Stepwise Optimisation of a Nanobody against a MerR-type HTH Domain

The target is an HTH merR-type domain-containing protein from Holzapfeliella floricola, and the binder is a nanobody of 126 residues. Residues are numbered sequentially along each chain as shown, so binder numbers do not follow an antibody numbering scheme.

Target sequence: MDEIKQRKSQPLLKISIVMELTGLTARQIRYYEDQKLINVYRTKGKQRLYSLNQVDILLIIKQHLSDGFNIEDIRAYFDSQKRQKKAVNDKQARRLLFDEMMNNSPFGSSNQHY

Starting binder sequence: EVQLVESGGGLVQAGDSLRLSCTASGRTSFILFMAWFRQAPGKEREFVSVIRTVTGLADYADSVRGRFSISADSAKNTVYLQMNSLKPEDTAVYYCAVKLIDIDNDGFSEDSIDHWGQGTQVTVSS

Modelled complex:
Amino acid sequence: MDEIKQRKSQPLLKISIVMELTGLTARQIRYYEDQKLINVYRTKGKQRLYSLNQVDILLIIKQHLSDGFNIEDIRAYFDSQKRQKKAVNDKQARRLLFDEMMNNSPFGSSNQHY
Amino acid sequence: EVQLVESGGGLVQAGDSLRLSCTASGRTSFILFMAWFRQAPGKEREFVSVIRTVTGLADYADSVRGRFSISADSAKNTVYLQMNSLKPEDTAVYYCAVKLIDIDNDGFSEDSIDHWGQGTQVTVSS
């Protein structure tokens, strides 16, 4: 794992740097946070910190809006992604539970103790 | 949905160069990373290179650093892998991969890939 890649996911950037990198105003960045389009780390003093990966996300959002899409379209995409991940995780959890039940059943196919 | 089409694979001799391309189509405006992975016969699939679509910043596996170069043409939704000084151990099926933005998991890993291409064969003879 490249150390530089790990640093890009760490929340190290203050909002003033994010504004410079994205060309967005603080009001726009805070609005996107309020719309659940980014998750922002806060220090104990409640200062917002951003990762380089979140700067990339903000730039993608900015480009998408300038192409004529609206906030609702972007939020619908994120909501769809969350549903797909939850469905996969629920299927995996049900599969593990089913396999455990079959392996522990006295009527299981691989029982050697009868 | 995003669809990926690789091209540019083939049979070459050691020391030769080859250029792969991968074009994304469909809902491409949410792509965060485009990447190349490879799988040699009898081995697990391994990371080769990645590029951030917005900034163009790239990274490489140690085994290819200095020989391979990744680049992107964002207007065409296309990523290229320039492979120089090819060795027999570079023989593999090369897969294009895409990670979409995900506000809960913005890191890059093989497990975080959202879409894979079908692969293109690269064979390097000695």

The site considered here lies mainly on helical segments of the target. One segment, L52 to H64, offers the nonpolar residues L52, V55, I57, L59 and I60, with the acidic D56 among them. A second, I74 to K85, offers I74, Y77 and F78, followed by the basic K82 and K85. Loop residues, among them K36, L37, N39 and F69, complete the surface. A binder therefore meets greasy patches bordered by charge.

No binding was measured: the structures and the effects of the edits are all outputs of a prediction model. The starting design has no confidently predicted pose, so its contacts cannot be read. Each step below edits the best design so far, called the template.

1. Step 1 makes the single edit D104H in CDR3 of the binder. The edited design is a poorer predicted binder than the template, which stays as it was. Neither version has a confident pose, so no contact at binder position 104 can be compared. Histidine is larger than aspartate and lacks its negative charge; loss of that charge may matter on a target surface containing lysines, though this remains an inference.

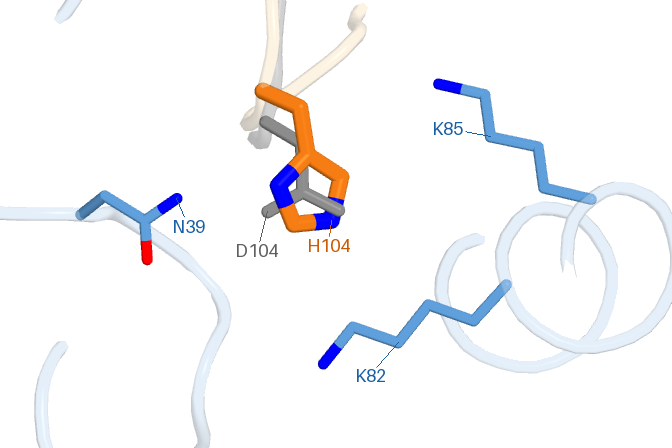
Close-up of D104H, with the old side chain in gray, the new one in orange and target residues N39, K82 and K85 in blue. Here and below, any dashes link polar atoms that lie close in one sampled model; the text goes by what most predictions agree on, which may be fewer bonds.

2. Step 2 joins two CDR3 edits, I103F + D104G. Predicted affinity decreases, and the template is retained. The first edit exchanges a branched aliphatic side chain for an aromatic ring; the second removes a charged side chain altogether. With no confident pose before or after, the contacts do not explain the result, and the two edits cannot be judged separately.

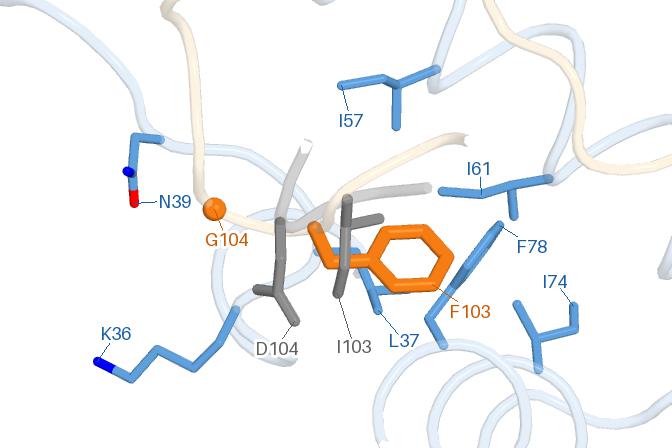
Close-up of I103F + D104G, with target residues K36, L37, N39, I57, I61, I74 and F78.

3. Step 3 combines V54F in CDR2 with I101R in CDR3. The pair is expected to be a weaker binder, so neither edit is kept. Phenylalanine enlarges a nonpolar side chain at 54, while arginine places a positive charge where 101 had been nonpolar. That charge could be costly beside the greasy part of the target, but the pose is again uncertain and the blame cannot be assigned.

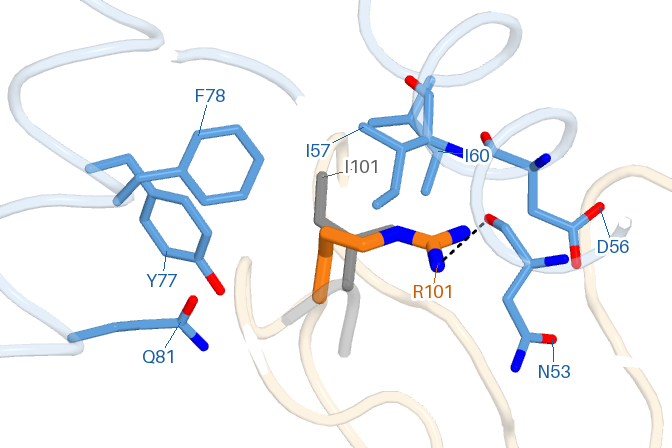
Close-up of I101R, with target residues N53, D56, I57, I60, Y77, F78 and Q81.

4. Step 4 pairs F30W in CDR1 with V54I in CDR2. Predicted binding is improved, and both edits enter the template. A confident set of contacts can now be read: binder W30 packs against target H64, F69, I74 and Y77, while binder I54 packs against target L59 and I60. Both edits enlarge a nonpolar side chain, which plausibly suits these largely nonpolar surroundings. Because they arrive together, the gain belongs to the pair.

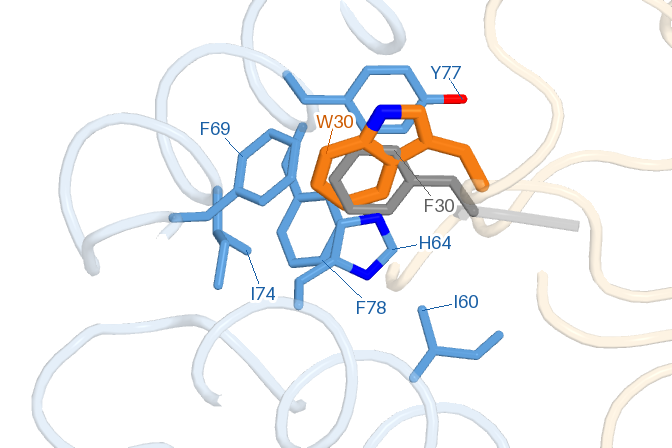
Close-up of F30W, with target residues I60, H64, F69, I74, Y77 and F78.

5. Step 5 tries L100I + D104N, both in CDR3. The result is a poorer predicted binder, and the template keeps L100 and D104. In the template, binder L100 makes only slight contact with target Y77 and Q81. Binder D104 does more, with a hydrogen bond to target N39 and a salt bridge with target K82. Asparagine is neutral and cannot supply that salt bridge, a likely contributor to the loss. The edited design has no confident pose, and the effect of L100I is not isolated.

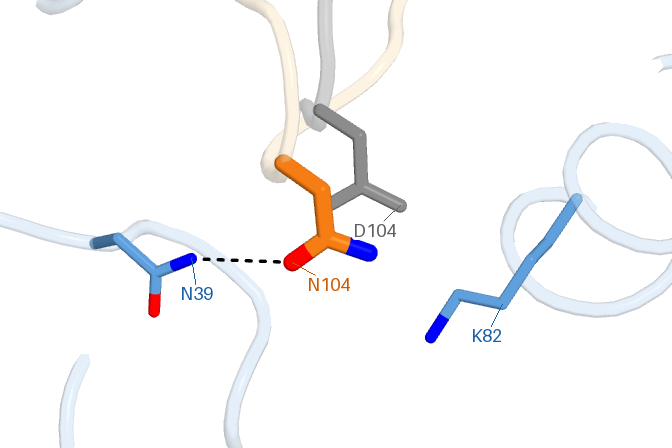
Close-up of D104N, with target residues N39 and K82.

6. Step 6 changes one CDR1 residue, S29L. Predicted affinity decreases, so serine remains. In the template, binder S29 packs against target H64 and hydrogen-bonds to it through both its side chain and its backbone. Leucine is bulkier and its side chain cannot form hydrogen bonds, which probably makes it a poor replacement beside this polar partner. No confident contacts are available for L29.

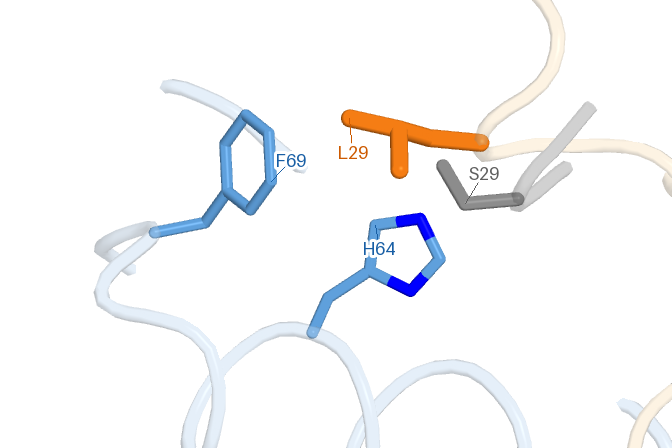
Close-up of S29L, with target residues H64 and F69.

7. Step 7 makes two CDR3 edits, I101F + F108D. Predicted binding is greatly reduced, and both are discarded. Binder I101 had packed against target I57, I60, Y77 and F78, and binder F108 against target K5. The edited design has no confident pose in which to look for replacements. Phenylalanine is still nonpolar but bulkier than isoleucine, so a tight fit at 101 could be disturbed; F108D changes a second contact at once, leaving the cause open.

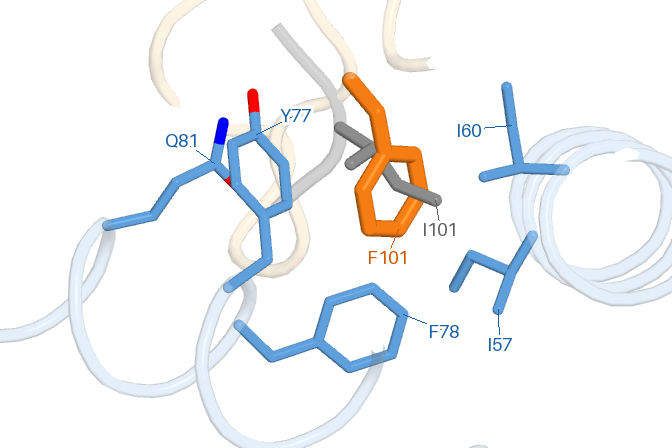
Close-up of I101F, with target residues I57, I60, Y77, F78 and Q81.

8. Step 8 tests L100Q + I101F, again within CDR3. This pair, too, is expected to be a much weaker binder, and the template does not change. Binder L100 had only brushed target Y77 and Q81, whereas I101 had packed broadly against target I57, I60, Y77 and F78. The larger phenylalanine may fit that nonpolar setting poorly. Still, glutamine also makes position 100 polar, and without a confident new pose the two effects stay entangled.

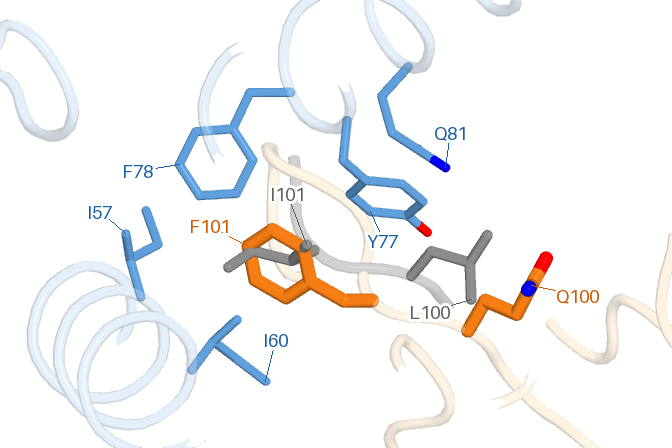
Close-up of I101F + L100Q, with target residues I57, I60, Y77, F78 and Q81.

9. Step 9 combines I103L and D104N in CDR3. Predicted affinity decreases relative to the template, which is kept. This time the new contacts can be read. Binder L103 still packs against target L37 and F78 but loses the packing on I57 and the backbone hydrogen bond to N39. Binder N104 has no steady target contact, in place of D104's hydrogen bond to N39 and salt bridge with K82. Loss of the charge pairing is a reasonable partial explanation, although the edits are not separated.

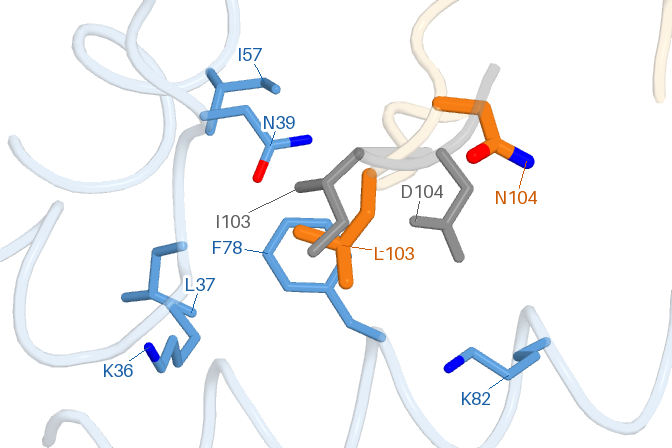
Close-up of I103L + D104N, with target residues K36, L37, N39, I57, F78 and K82.

10. Step 10 joins I31L in CDR1 to L100W in CDR3. The outcome is a large reduction in predicted binding, and neither edit goes forward. The original side chains make only slight contacts: binder I31 with target I60, and binder L100 with target Y77 and Q81. Losing those touches would not obviously account for so large a drop. Tryptophan's bulk may be hard to accommodate, but no confident pose shows this.

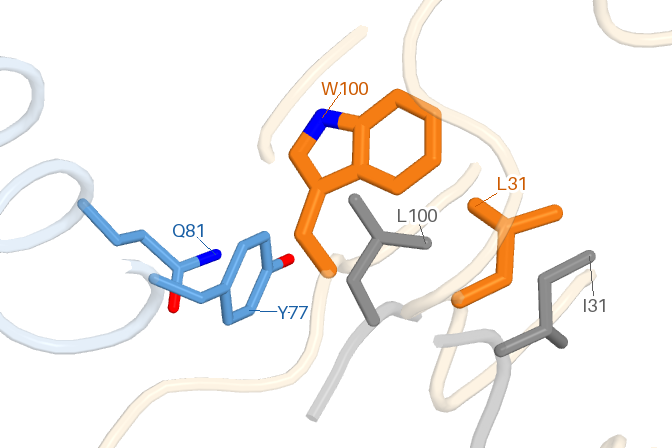
Close-up of L100W + I31L, with target residues Y77 and Q81.

11. Step 11 pairs T55K in CDR2 with D102A in CDR3. Predicted binding is essentially unchanged, and the template is left alone. Binder K55 packs against target L59, where T55 had only lightly touched D56 and L59. Binder A102 gives up the salt bridge between D102 and target K85, keeping slight contacts with I57, F78, Q81 and K85. Elsewhere, binder W30 gains packing on I60, I101 gains packing on D56, and the backbone of N105 hydrogen-bonds to N53. An unfavorable closeness between binder R52 and target K8, both positive, also disappears. These gains may offset the lost salt bridge, so the level result does not show that either edit is neutral alone.

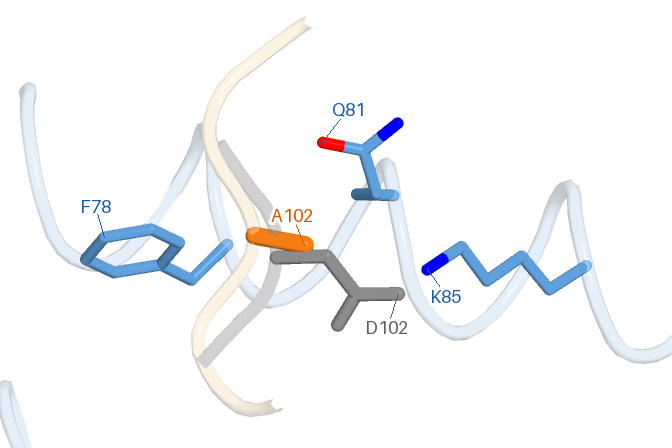
Close-up of D102A, with target residues F78, Q81 and K85.

12. Step 12 makes two CDR1 edits, S29R + L32P. The design is a far poorer predicted binder, and S29 and L32 are retained. Binder S29 had packed against and hydrogen-bonded to target H64, while binder L32 had packed against target D56. Arginine is much larger than serine and adds positive charge; proline restricts the backbone. Either change could disturb the loop, but the absence of a confident pose prevents a choice between them.

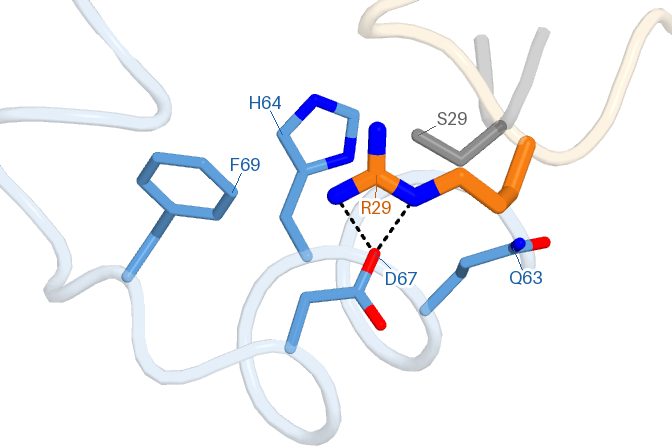
Close-up of S29R, with target residues Q63, H64, D67 and F69.

13. Step 13 isolates a charge reversal in CDR3, D104K. Predicted affinity decreases sharply, and aspartate stays in the template. Binder D104 had formed a salt bridge with target K82 and a hydrogen bond to target N39. A lysine cannot make that salt bridge and would bring like charge towards K82, which plausibly explains the large loss. The new pose is not confident, so the actual placement of K104 remains unknown.

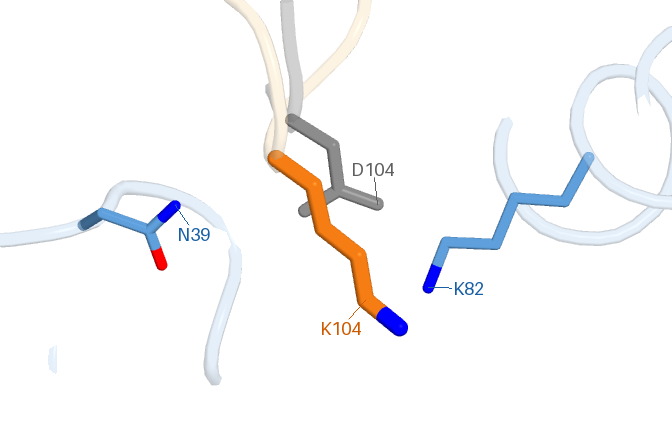
Close-up of D104K, with target residues N39 and K82.

14. Step 14 makes one CDR2 edit, T55L. It is expected to be a much stronger binder, and L55 joins W30 and I54 in the template. Where binder T55 had only grazed target D56 and L59, L55 packs against both. Binder R52 also gains packing on target L52 and no longer lies near the like-charged K8. The larger, nonpolar leucine probably makes better use of the greasy surface around L59.

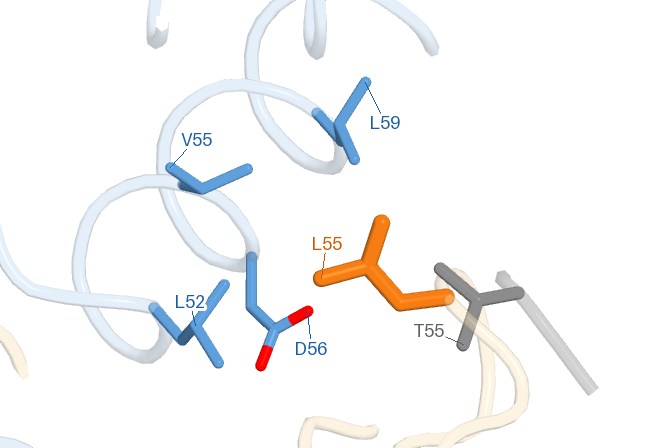
Close-up of T55L, with target residues L52, V55, D56 and L59.

15. Step 15 returns to CDR1 with W30F. This is a poorer predicted binder than the template, so tryptophan is kept. Binder W30 had packed against target I60, H64, I74, Y77 and F78; F30 retains only I60, H64 and Y77. The pose also shifts: binder R27 loses packing on Y77, I103 loses packing on I57, and D104 loses its salt bridge with K82, while the backbone of I101 gains a hydrogen bond to Q81. The smaller aromatic side chain probably covers too little of the patch.

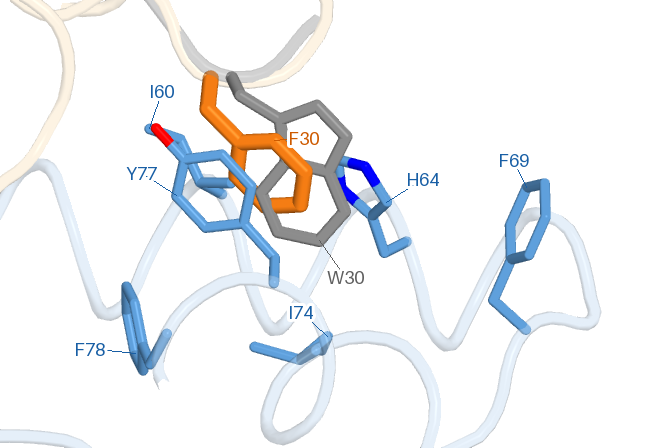
Close-up of W30F, with target residues I60, H64, F69, I74, Y77 and F78.

16. Step 16 combines T53W in CDR2 with G107E in CDR3. Predicted binding is improved, and both edits are carried forward. Yet binder position 53 has no steady target contact before or after. At 107, glycine's slight contact with target R7 and N53 becomes an equally slight contact between E107 and target S9 and N53. These contacts do not explain the gain, nor do they show which edit supplies it.

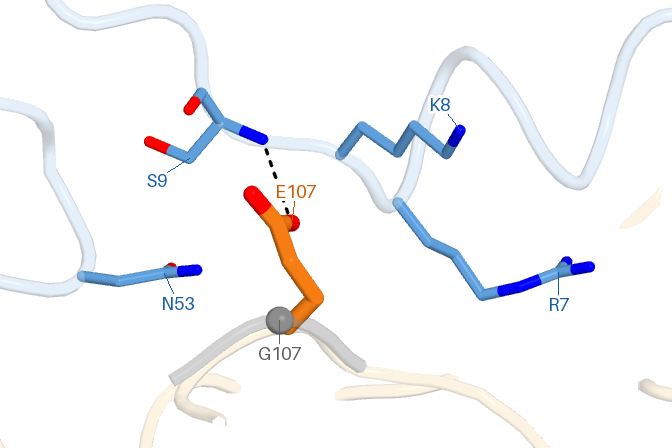
Close-up of G107E, with target residues R7, K8, S9 and N53.

17. Step 17 trims a CDR3 side chain with I101V. Predicted affinity stays about the same, and the template keeps isoleucine. Binder V101 still packs against target I57, I60 and F78, losing only Y77. Elsewhere, binder F33 gains packing on target N53, and binder D59 forms a salt bridge with target R7. Valine is slightly smaller but equally nonpolar, which may be why the substitution is tolerated.

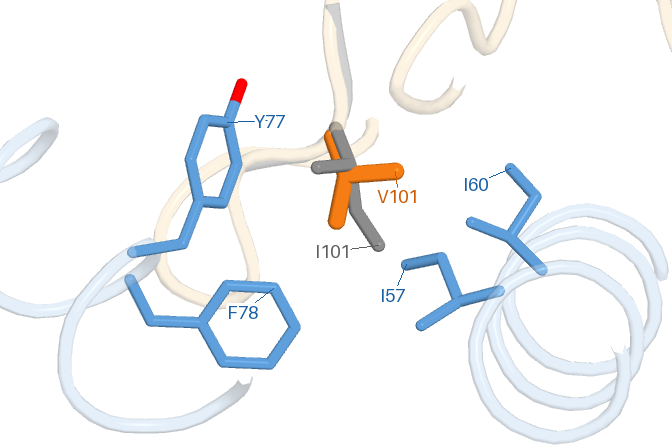
Close-up of I101V, with target residues I57, I60, Y77 and F78.

18. Step 18 places a flexible, non-aromatic side chain in CDR1 through W30M. The design is expected to be a weaker binder, and W30 remains. Binder M30 packs against target H64 and Y77 but gives up I60, I74 and F78. Binder I103 and D106 also lose their packing on target I57. Methionine is nonpolar, so greasiness alone seems insufficient here; the lost breadth of contact is a likely reason.

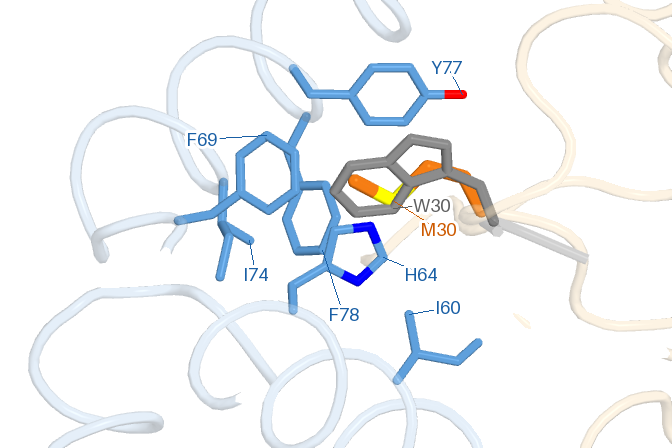
Close-up of W30M, with target residues I60, H64, F69, I74, Y77 and F78.

19. Step 19 tests a small polar residue at the same CDR1 position, W30S. Predicted binding is greatly reduced, and the template is retained. Binder S30 keeps packing only on target Y77, and the pose shifts. Binder L32 gains packing on I60, but I101 loses Y77 and D106 loses I57. Serine is probably too small and too polar to replace tryptophan across this nonpolar patch.

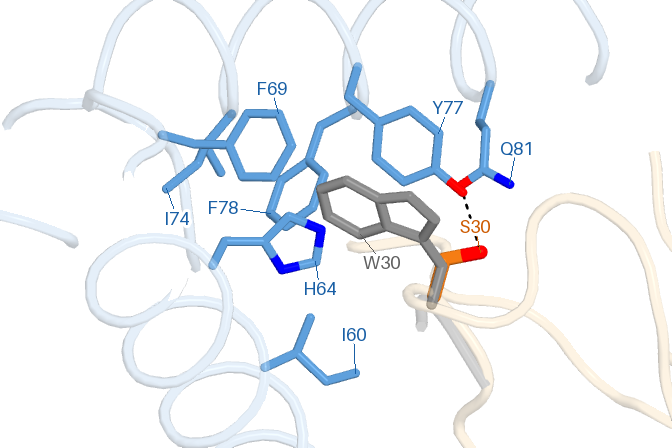
Close-up of W30S, with target residues I60, H64, F69, I74, Y77, F78 and Q81.

The best design overall is the template set at step 16, carrying F30W, T53W, V54I, T55L and G107E. It is a far better predicted binder than the starting design, and its predicted interface is confident.

Final binder sequence: EVQLVESGGGLVQAGDSLRLSCTASGRTSWILFMAWFRQAPGKEREFVSVIRWILGLADYADSVRGRFSISADSAKNTVYLQMNSLKPEDTAVYYCAVKLIDIDNDEFSEDSIDHWGQGTQVTVSS

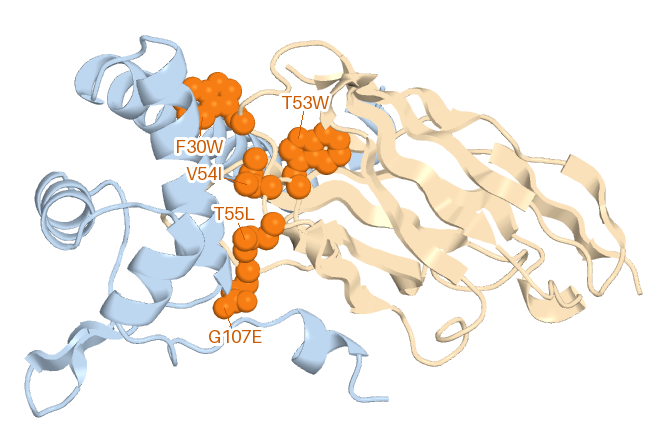
The whole final complex, with the target in pale blue, the binder in pale orange and the side chains that differ from the start as orange spheres.

What the predictions favor for this target is a broad nonpolar contact framed by matched polar and charged ones. Binder position 30 favors tryptophan, which spans target I60, H64, I74, Y77 and F78; phenylalanine, methionine and serine all fare worse there. Position 55 favors leucine against target L52, V55, D56 and L59. Isoleucine at 54 fits beside L59 and I60, though its benefit was never separated from that of W30.

In CDR3, position 101 favors a compact aliphatic side chain facing target I57, I60 and F78. Isoleucine and valine are predicted to serve about equally; phenylalanine and arginine appear only in losing pairs, so caution is warranted rather than a firm ban. Isoleucine at 103 packs on target L37, I57 and F78, but its replacements were always tested alongside a change at 104.

Position 104 favors aspartate, placed to pair with target K82. Every replacement tried there accompanies a loss, and the reversal to lysine is severe on its own. D102 pairs with target K85, but its importance is less certain. At 29, the small, polar serine suits target H64 better than leucine does. The benefit of W53 and E107 remains a joint, unexplained effect. The main things to avoid are shrinking the side chain at 30 and removing the negative charge at 104.